Client: The target is the SEA domain of human Mucin-1: GVSFFFLSFHISNLQFNSSLEDPSTDYYQELQRDISEMFLQIYKQGGFLGLSNIKFRPGSVVVQLTLAFREGTINVHDVETQFNQYKTEAASRYNLTISDVSVSDVPFPF

The starting minibinder is: SVEEIIKIIEEAIKKLEENPFDDELRRKMARILIDLAEYSENKRMYNYLKENKDDFSKEDLIALFQFFLGQAKQEAAQ

Backbone model:
Amino acid sequence: GVSFFFLSFHISNLQFNSSLEDPSTDYYQELQRDISEMFLQIYKQGGFLGLSNIKFRPGSVVVQLTLAFREGTINVHDVETQFNQYKTEAASRYNLTISDVSVSDVPFPF
Amino acid sequence: SVEEIIKIIEEAIKKLEENPFDDELRRKMARILIDLAEYSENKRMYNYLKENKDDFSKEDLIALFQFFLGQAKQEAAQ
Repeated sequence: GVSFFFLSFHISNLQFNSSLEDPSTDYYQELQRDISEMFLQIYKQGGFLGLSNIKFRPGSVVVQLTLAFREGTINVHDVETQFNQYKTEAASRYNLTISDVSVSDVPFPF
Repeated sequence: SVEEIIKIIEEAIKKLEENPFDDELRRKMARILIDLAEYSENKRMYNYLKENKDDFSKEDLIALFQFFLGQAKQEAAQ
């Protein structure tokens, strides 16, 4: 089997604007690329299979996405713990100030 | 094209929802997922799918197709 986890977090040092509603913009594509690369670094060991369904929402910038792992290789708590441990690296390497992290094994309603 | 990939994925999900689930359908759907992983150049997913092609539930297959659908729709919008 496969395990899916649904993440939501804020990037408090970014401003949401209409560019993040349009996947063809440089802002959207650069942010998506940075987030995708960051998640490959966070979960580079073990059963990580990839991410999908990146969505940006108003606020500072609210990010929602789906992670896939080989079943039995990680649980929701360890996904959250490993992500939170990476926050310092996210700030220094990607210039992303991350807060309000939520991880679930059921989809978020928004 | 990515538009053709979206159509393939949507048809696969529909077939899983509308037909009895048997070993023939499992194998056919797992093959499509393996091809999708190869197209996206996702080696981790490709190896996982090949290793587990005979063991997926119907629900696993649908969830995997939805995962790839999200990627394909995101790519199509760019």

Consultant: All structures and binding outcomes here are computed, not measured.

Client: What is the net effect of R44A, N47D, Y48V and Q71N? Arg44, Tyr48 and Gln71 hydrogen-bond to the target's backbone, while Asn47 grazes target Arg70.

Consultant: No net effect is predicted, so the starting design remains the template. Ala44 and Val48 give up their predecessors' hydrogen bonds. New ones, from Asn71 to target Ser52 and Asn52 to target Gly1, may compensate.

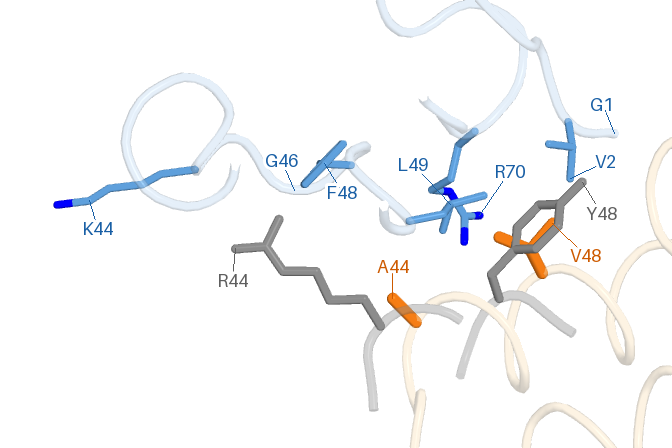
Y48V and R44A, old side chains gray and new orange, with target residues including Gly1, Leu49 and Arg70 in blue. The close-ups each come from a single predicted structure, whose polar contacts are dashed; some don't hold up in repeat predictions, and the text doesn't count them.

Client: Before I order R44E, Y48S, L64P and G70S, do they hurt binding? Besides those backbone-bonding residues, they replace Leu64, against target Val2 and Phe4, and Gly70, near target Ser52.

Consultant: Yes, predicted binding suffers badly. The binder cannot be placed reliably, so its contacts are unknown. Proline may disrupt the fourth helix, though no substitution is isolated.

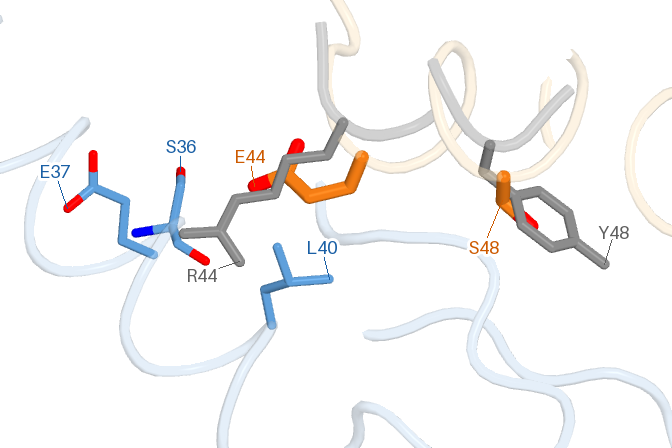
R44E and Y48S, with the old binder overlaid on the new pose, near target Ser36, Glu37 and Leu40.

Client: Are Y48V and Q71N alone bad news? Tyr48 touches target Gly1, Val2, Leu49 and Arg70, and Gln71 bonds to target Leu51 and Ser52.

Consultant: No, they are slightly good news for predicted binding, and this becomes the template. Val48 still rests against target Leu49 and Arg70, and Asn52 bonds to target Gly1. Asn71 adds a bond to target Serine 52, suggesting that the shorter amide fits this strand better.

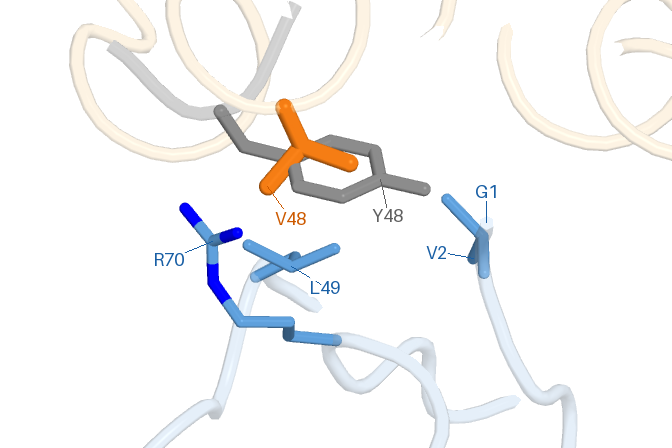
Y48V with target Gly1, Val2, Leu49 and Arg70.

Client: Do A30V, N52D, A63G and G70Q sacrifice binding strength? Ala30 has no lasting contact, while Asn52, Ala63 and Gly70 adjoin target Gly1, Phe4 and Asn53, respectively.

Consultant: Yes, much predicted strength is sacrificed. Asp52 pairs with target Arg70 and Gln70 meets target Asn53, but packing against target Phe4 fades and two bonds to target Leu51 and Ser52 vanish. Gly63 may both uncover that aromatic ring and loosen its own helix.

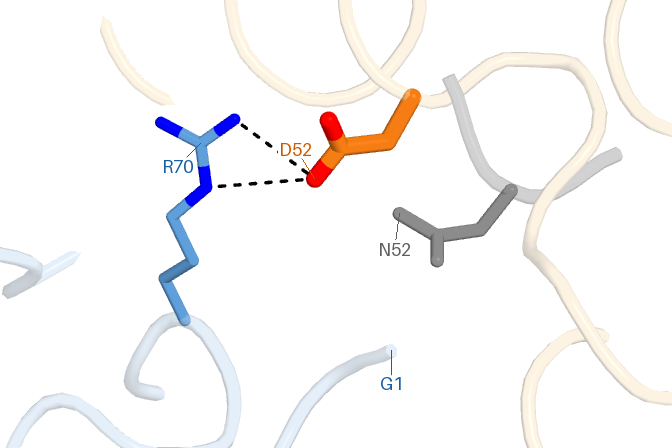
N52D with target Gly1 and Arg70.

Client: Comment on whether N52D, D60N and A63M favor or disfavor binding. Asn52 bonds to target Gly1, Asp60 has no steady partner, and Ala63 touches target Phe4.

Consultant: They favor predicted binding, giving a new template. Asp52 keeps the bond, Asn60 bonds to the backbone of target Val2, and Met63 spans target Phe4 and Phe6. A long, flexible, nonpolar side chain plausibly suits those rings, though the credit cannot be divided.

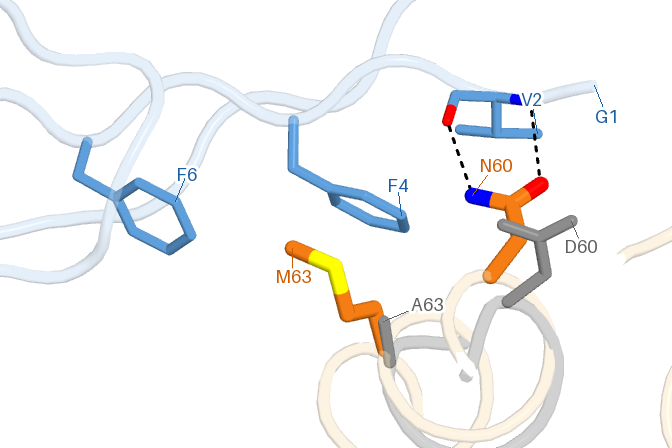
A63M and D60N with target Gly1, Val2, Phe4 and Phe6.

Client: Should N47D with L64I be considered a gain-of-binding variant? Asn47 now lacks a steady contact, and Leu64 lies against target Val2 and Phe4.

Consultant: No, the prediction is neutral, and the template stays. Ile64 keeps both partners, as suits a similar hydrophobic residue. Asn71 loses its bonds to target Ser52, perhaps offset by Gln74 reaching target Tyr28.

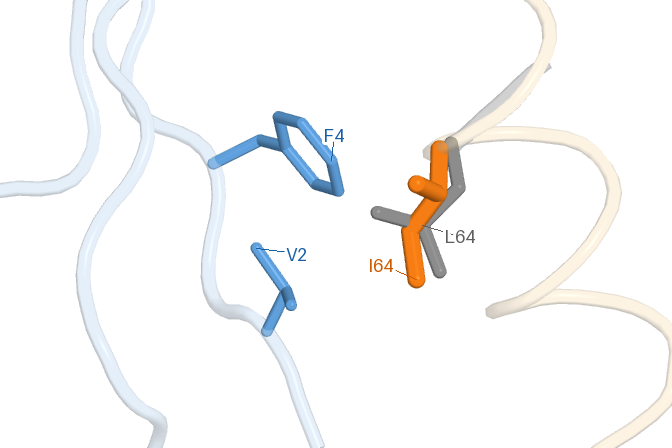
L64I with target Val2 and Phe4.

Client: What is the net effect of L64I with Q66M? Leu64 has those same partners, and Gln66 brushes target Asn53.

Consultant: None is predicted. Both replacements keep the old contacts. Three hydrogen bonds to target Leu51 and Ser52 disappear while one to target Tyr28 forms, so such losses need not be costly.

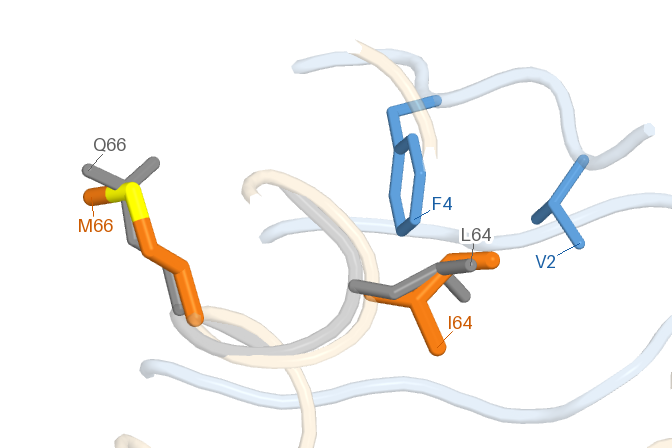
L64I and Q66M with target Val2 and Phe4.

Client: Before I order D35G and K53R, do they hurt binding? Neither original residue holds on to the target.

Consultant: No, they are predicted to be essentially neutral. Gln74 gains contact with target Tyr28, but both new residues stay off the interface, which probably explains the tolerance.

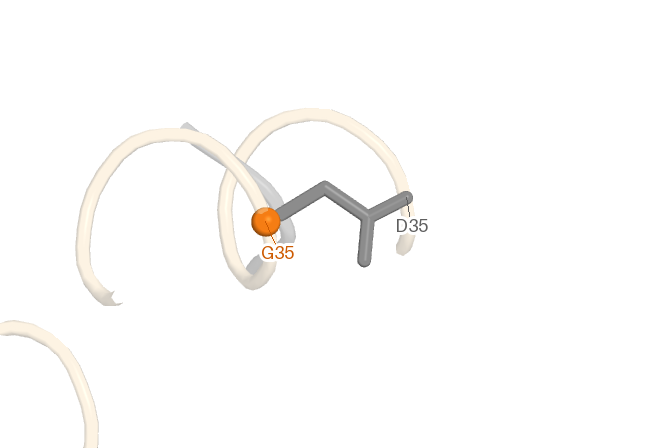
D35G, with no target residue close enough to draw.

Client: Are A12S, K53R and Q66M bad news? Of the originals, only Gln66 reaches the target, grazing its Asn53.

Consultant: They are neither good nor bad for modelled binding. Met66 grazes the same residue and the others make no steady contact, so the interface looks unchanged.

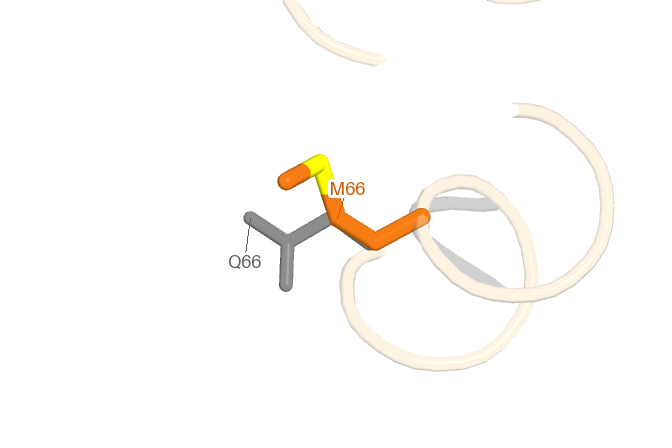
Q66M, with no target residue within drawing range.

Client: Do I5V, E41G, L64I and Q66M sacrifice strength? Ile5 and Glu41 lack target partners, Leu64 meets target Val2 and Phe4, and Gln66 skims target Asn53.

Consultant: No, predicted strength is preserved, and the template stays. Ile64 and Met66 reproduce the old contacts, which likely explains it.

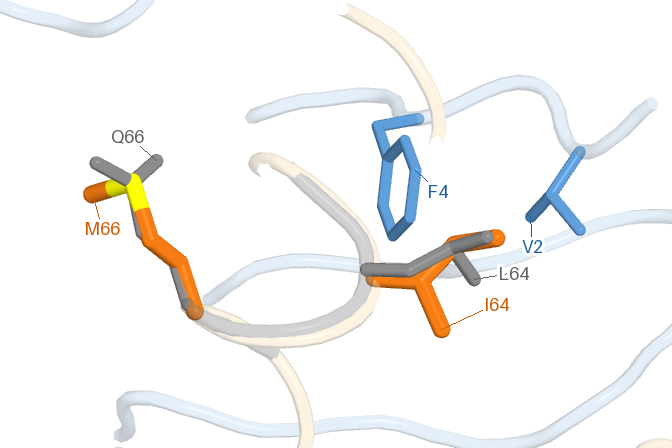
L64I and Q66M beside target Val2 and Phe4.

Client: Do V48Y, N60D, M63A and N71Q favor or disfavor binding? On the target, Val48 touches Leu49 and Arg70, Asn60 bonds to Val2, Met63 covers Phe4 and Phe6, and Asn71 bonds to Leu51 and Ser52.

Consultant: They disfavor predicted binding. Tyr48 regains target Gly1, but the other reversions surrender the bond to target Val2, the packing against target Phe6 and one bond to target Ser52. Glu51 also loses its salt bridge to target Arg70. Together these losses probably outweigh tyrosine's reach.

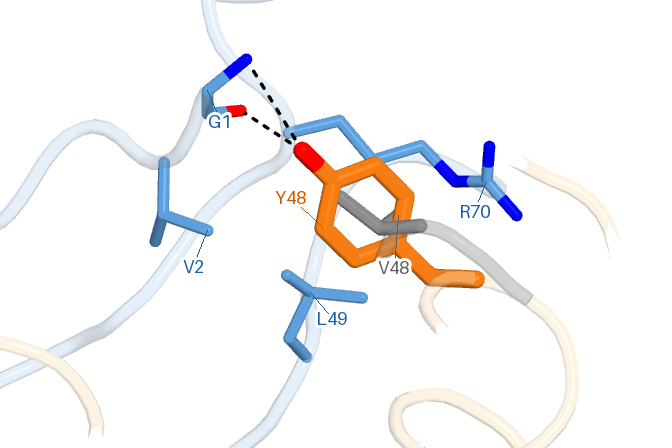
V48Y with target Gly1, Val2, Leu49 and Arg70.

Client: Is F67W with A77M a gain-of-binding variant? Phe67 sits among target Phe4, Gly50, Leu51, Ser52 and Ala68, and Ala77 touches target Pro23.

Consultant: No, it is predicted to lose binding. Both replacements keep their partners, but Asn71 loses its bond to target Leu51. The bulkier tryptophan may crowd that strand, although Met77 could contribute.

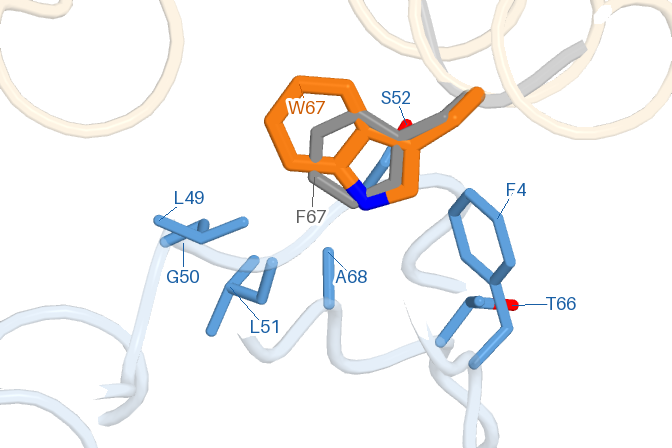
F67W with target residues including Phe4, Gly50, Leu51, Ser52 and Ala68.

Client: What is the net effect of S40A, Y46R and F56L? Only Phe56 touches the target, at its Gly1.

Consultant: No net effect is predicted. Leu56 scarcely reaches that glycine, while Arg44 gains a bond to the backbone of target Gly46. The ring's contact seems minor or compensated.

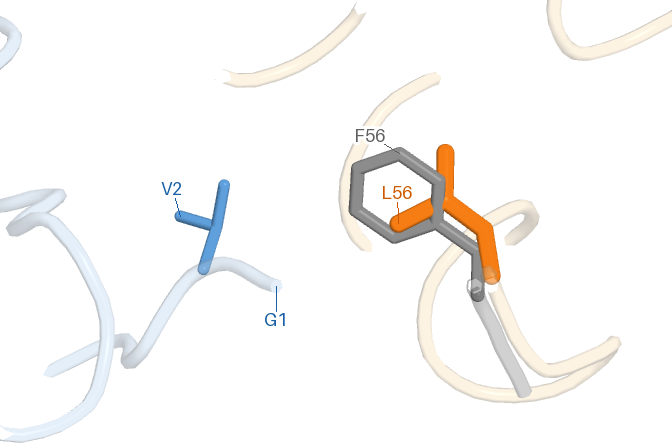
F56L with target Gly1 and Val2.

Client: Before I order D52Q, L64V and G70L, do they hurt binding? Asp52 bonds to target Gly1, Leu64 meets target Val2 and Phe4, and Gly70 skims target Ser52 and Asn53.

Consultant: Yes, predicted binding suffers. Gln52 and Val64 keep their partners and Leu70 presses against target Asn53, but Phe67 and Asn71 lose their bonds to target Ser52. A side chain at position 70 may push the helix from the strand. That is uncertain, since similar bond losses are tolerated in other variants.

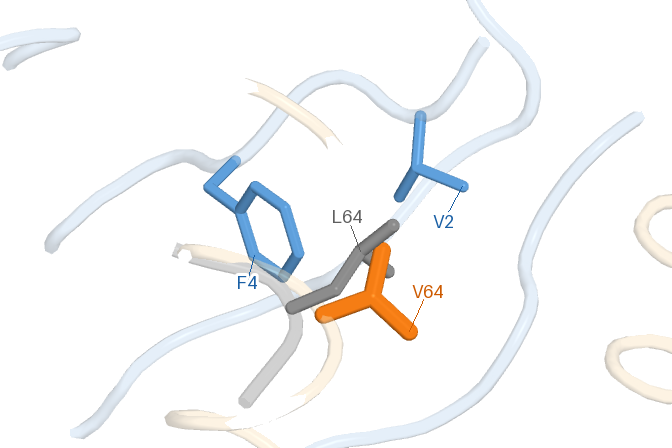
L64V with target Val2 and Phe4.

Client: Are I8L, S40A, D55T and Q66M bad news? Only Gln66 contacts the target, lightly, at its Asn53.

Consultant: No, they are slightly good news in the prediction, and all are kept. Met66 still only brushes that residue and the others remain off the interface, so the contacts do not explain the gain.

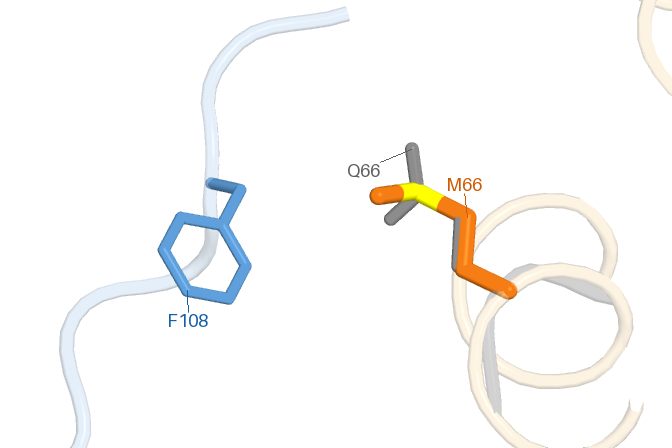
Q66M with target Phe108.

Client: Which design is best overall?

Consultant: That last variant, which is predicted to bind far better than the start, with a confidently modelled interface. It carries I8L, S40A, Y48V, N52D, D55T, D60N, A63M, Q66M and Q71N: SVEEIIKLIEEAIKKLEENPFDDELRRKMARILIDLAEYAENKRMYNVLKEDKDTFSKENLIMLFMFFLGNAKQEAAQ

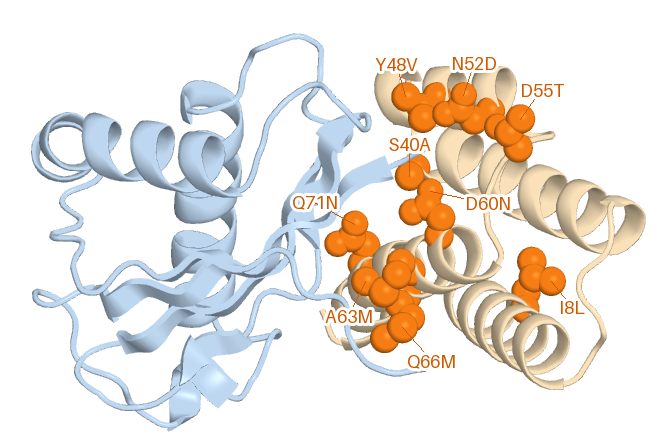
The final complex, target pale blue and binder pale orange, with substituted side chains as orange spheres.

Client: What does this target want from a binder?

Consultant: The predictions favor nonpolar cover for its strands: Met63 over target Phe4 and Phe6, leucine or isoleucine at 64 against target Val2 and Phe4, Phe67 between target Phe4 and Ser52, and Met45 and Val48 on target Leu49.

Around that patch, they favor polar side chains that reach the target's backbone: Asn42, Arg44, Asp52, Asn60 and Asn71. Acidic Glu51 pairs with target Arg70.

They argue against glycine at binder position 63, proline at 64, tryptophan at 67 and replacing Gly70, although each warning comes from variants with several substitutions.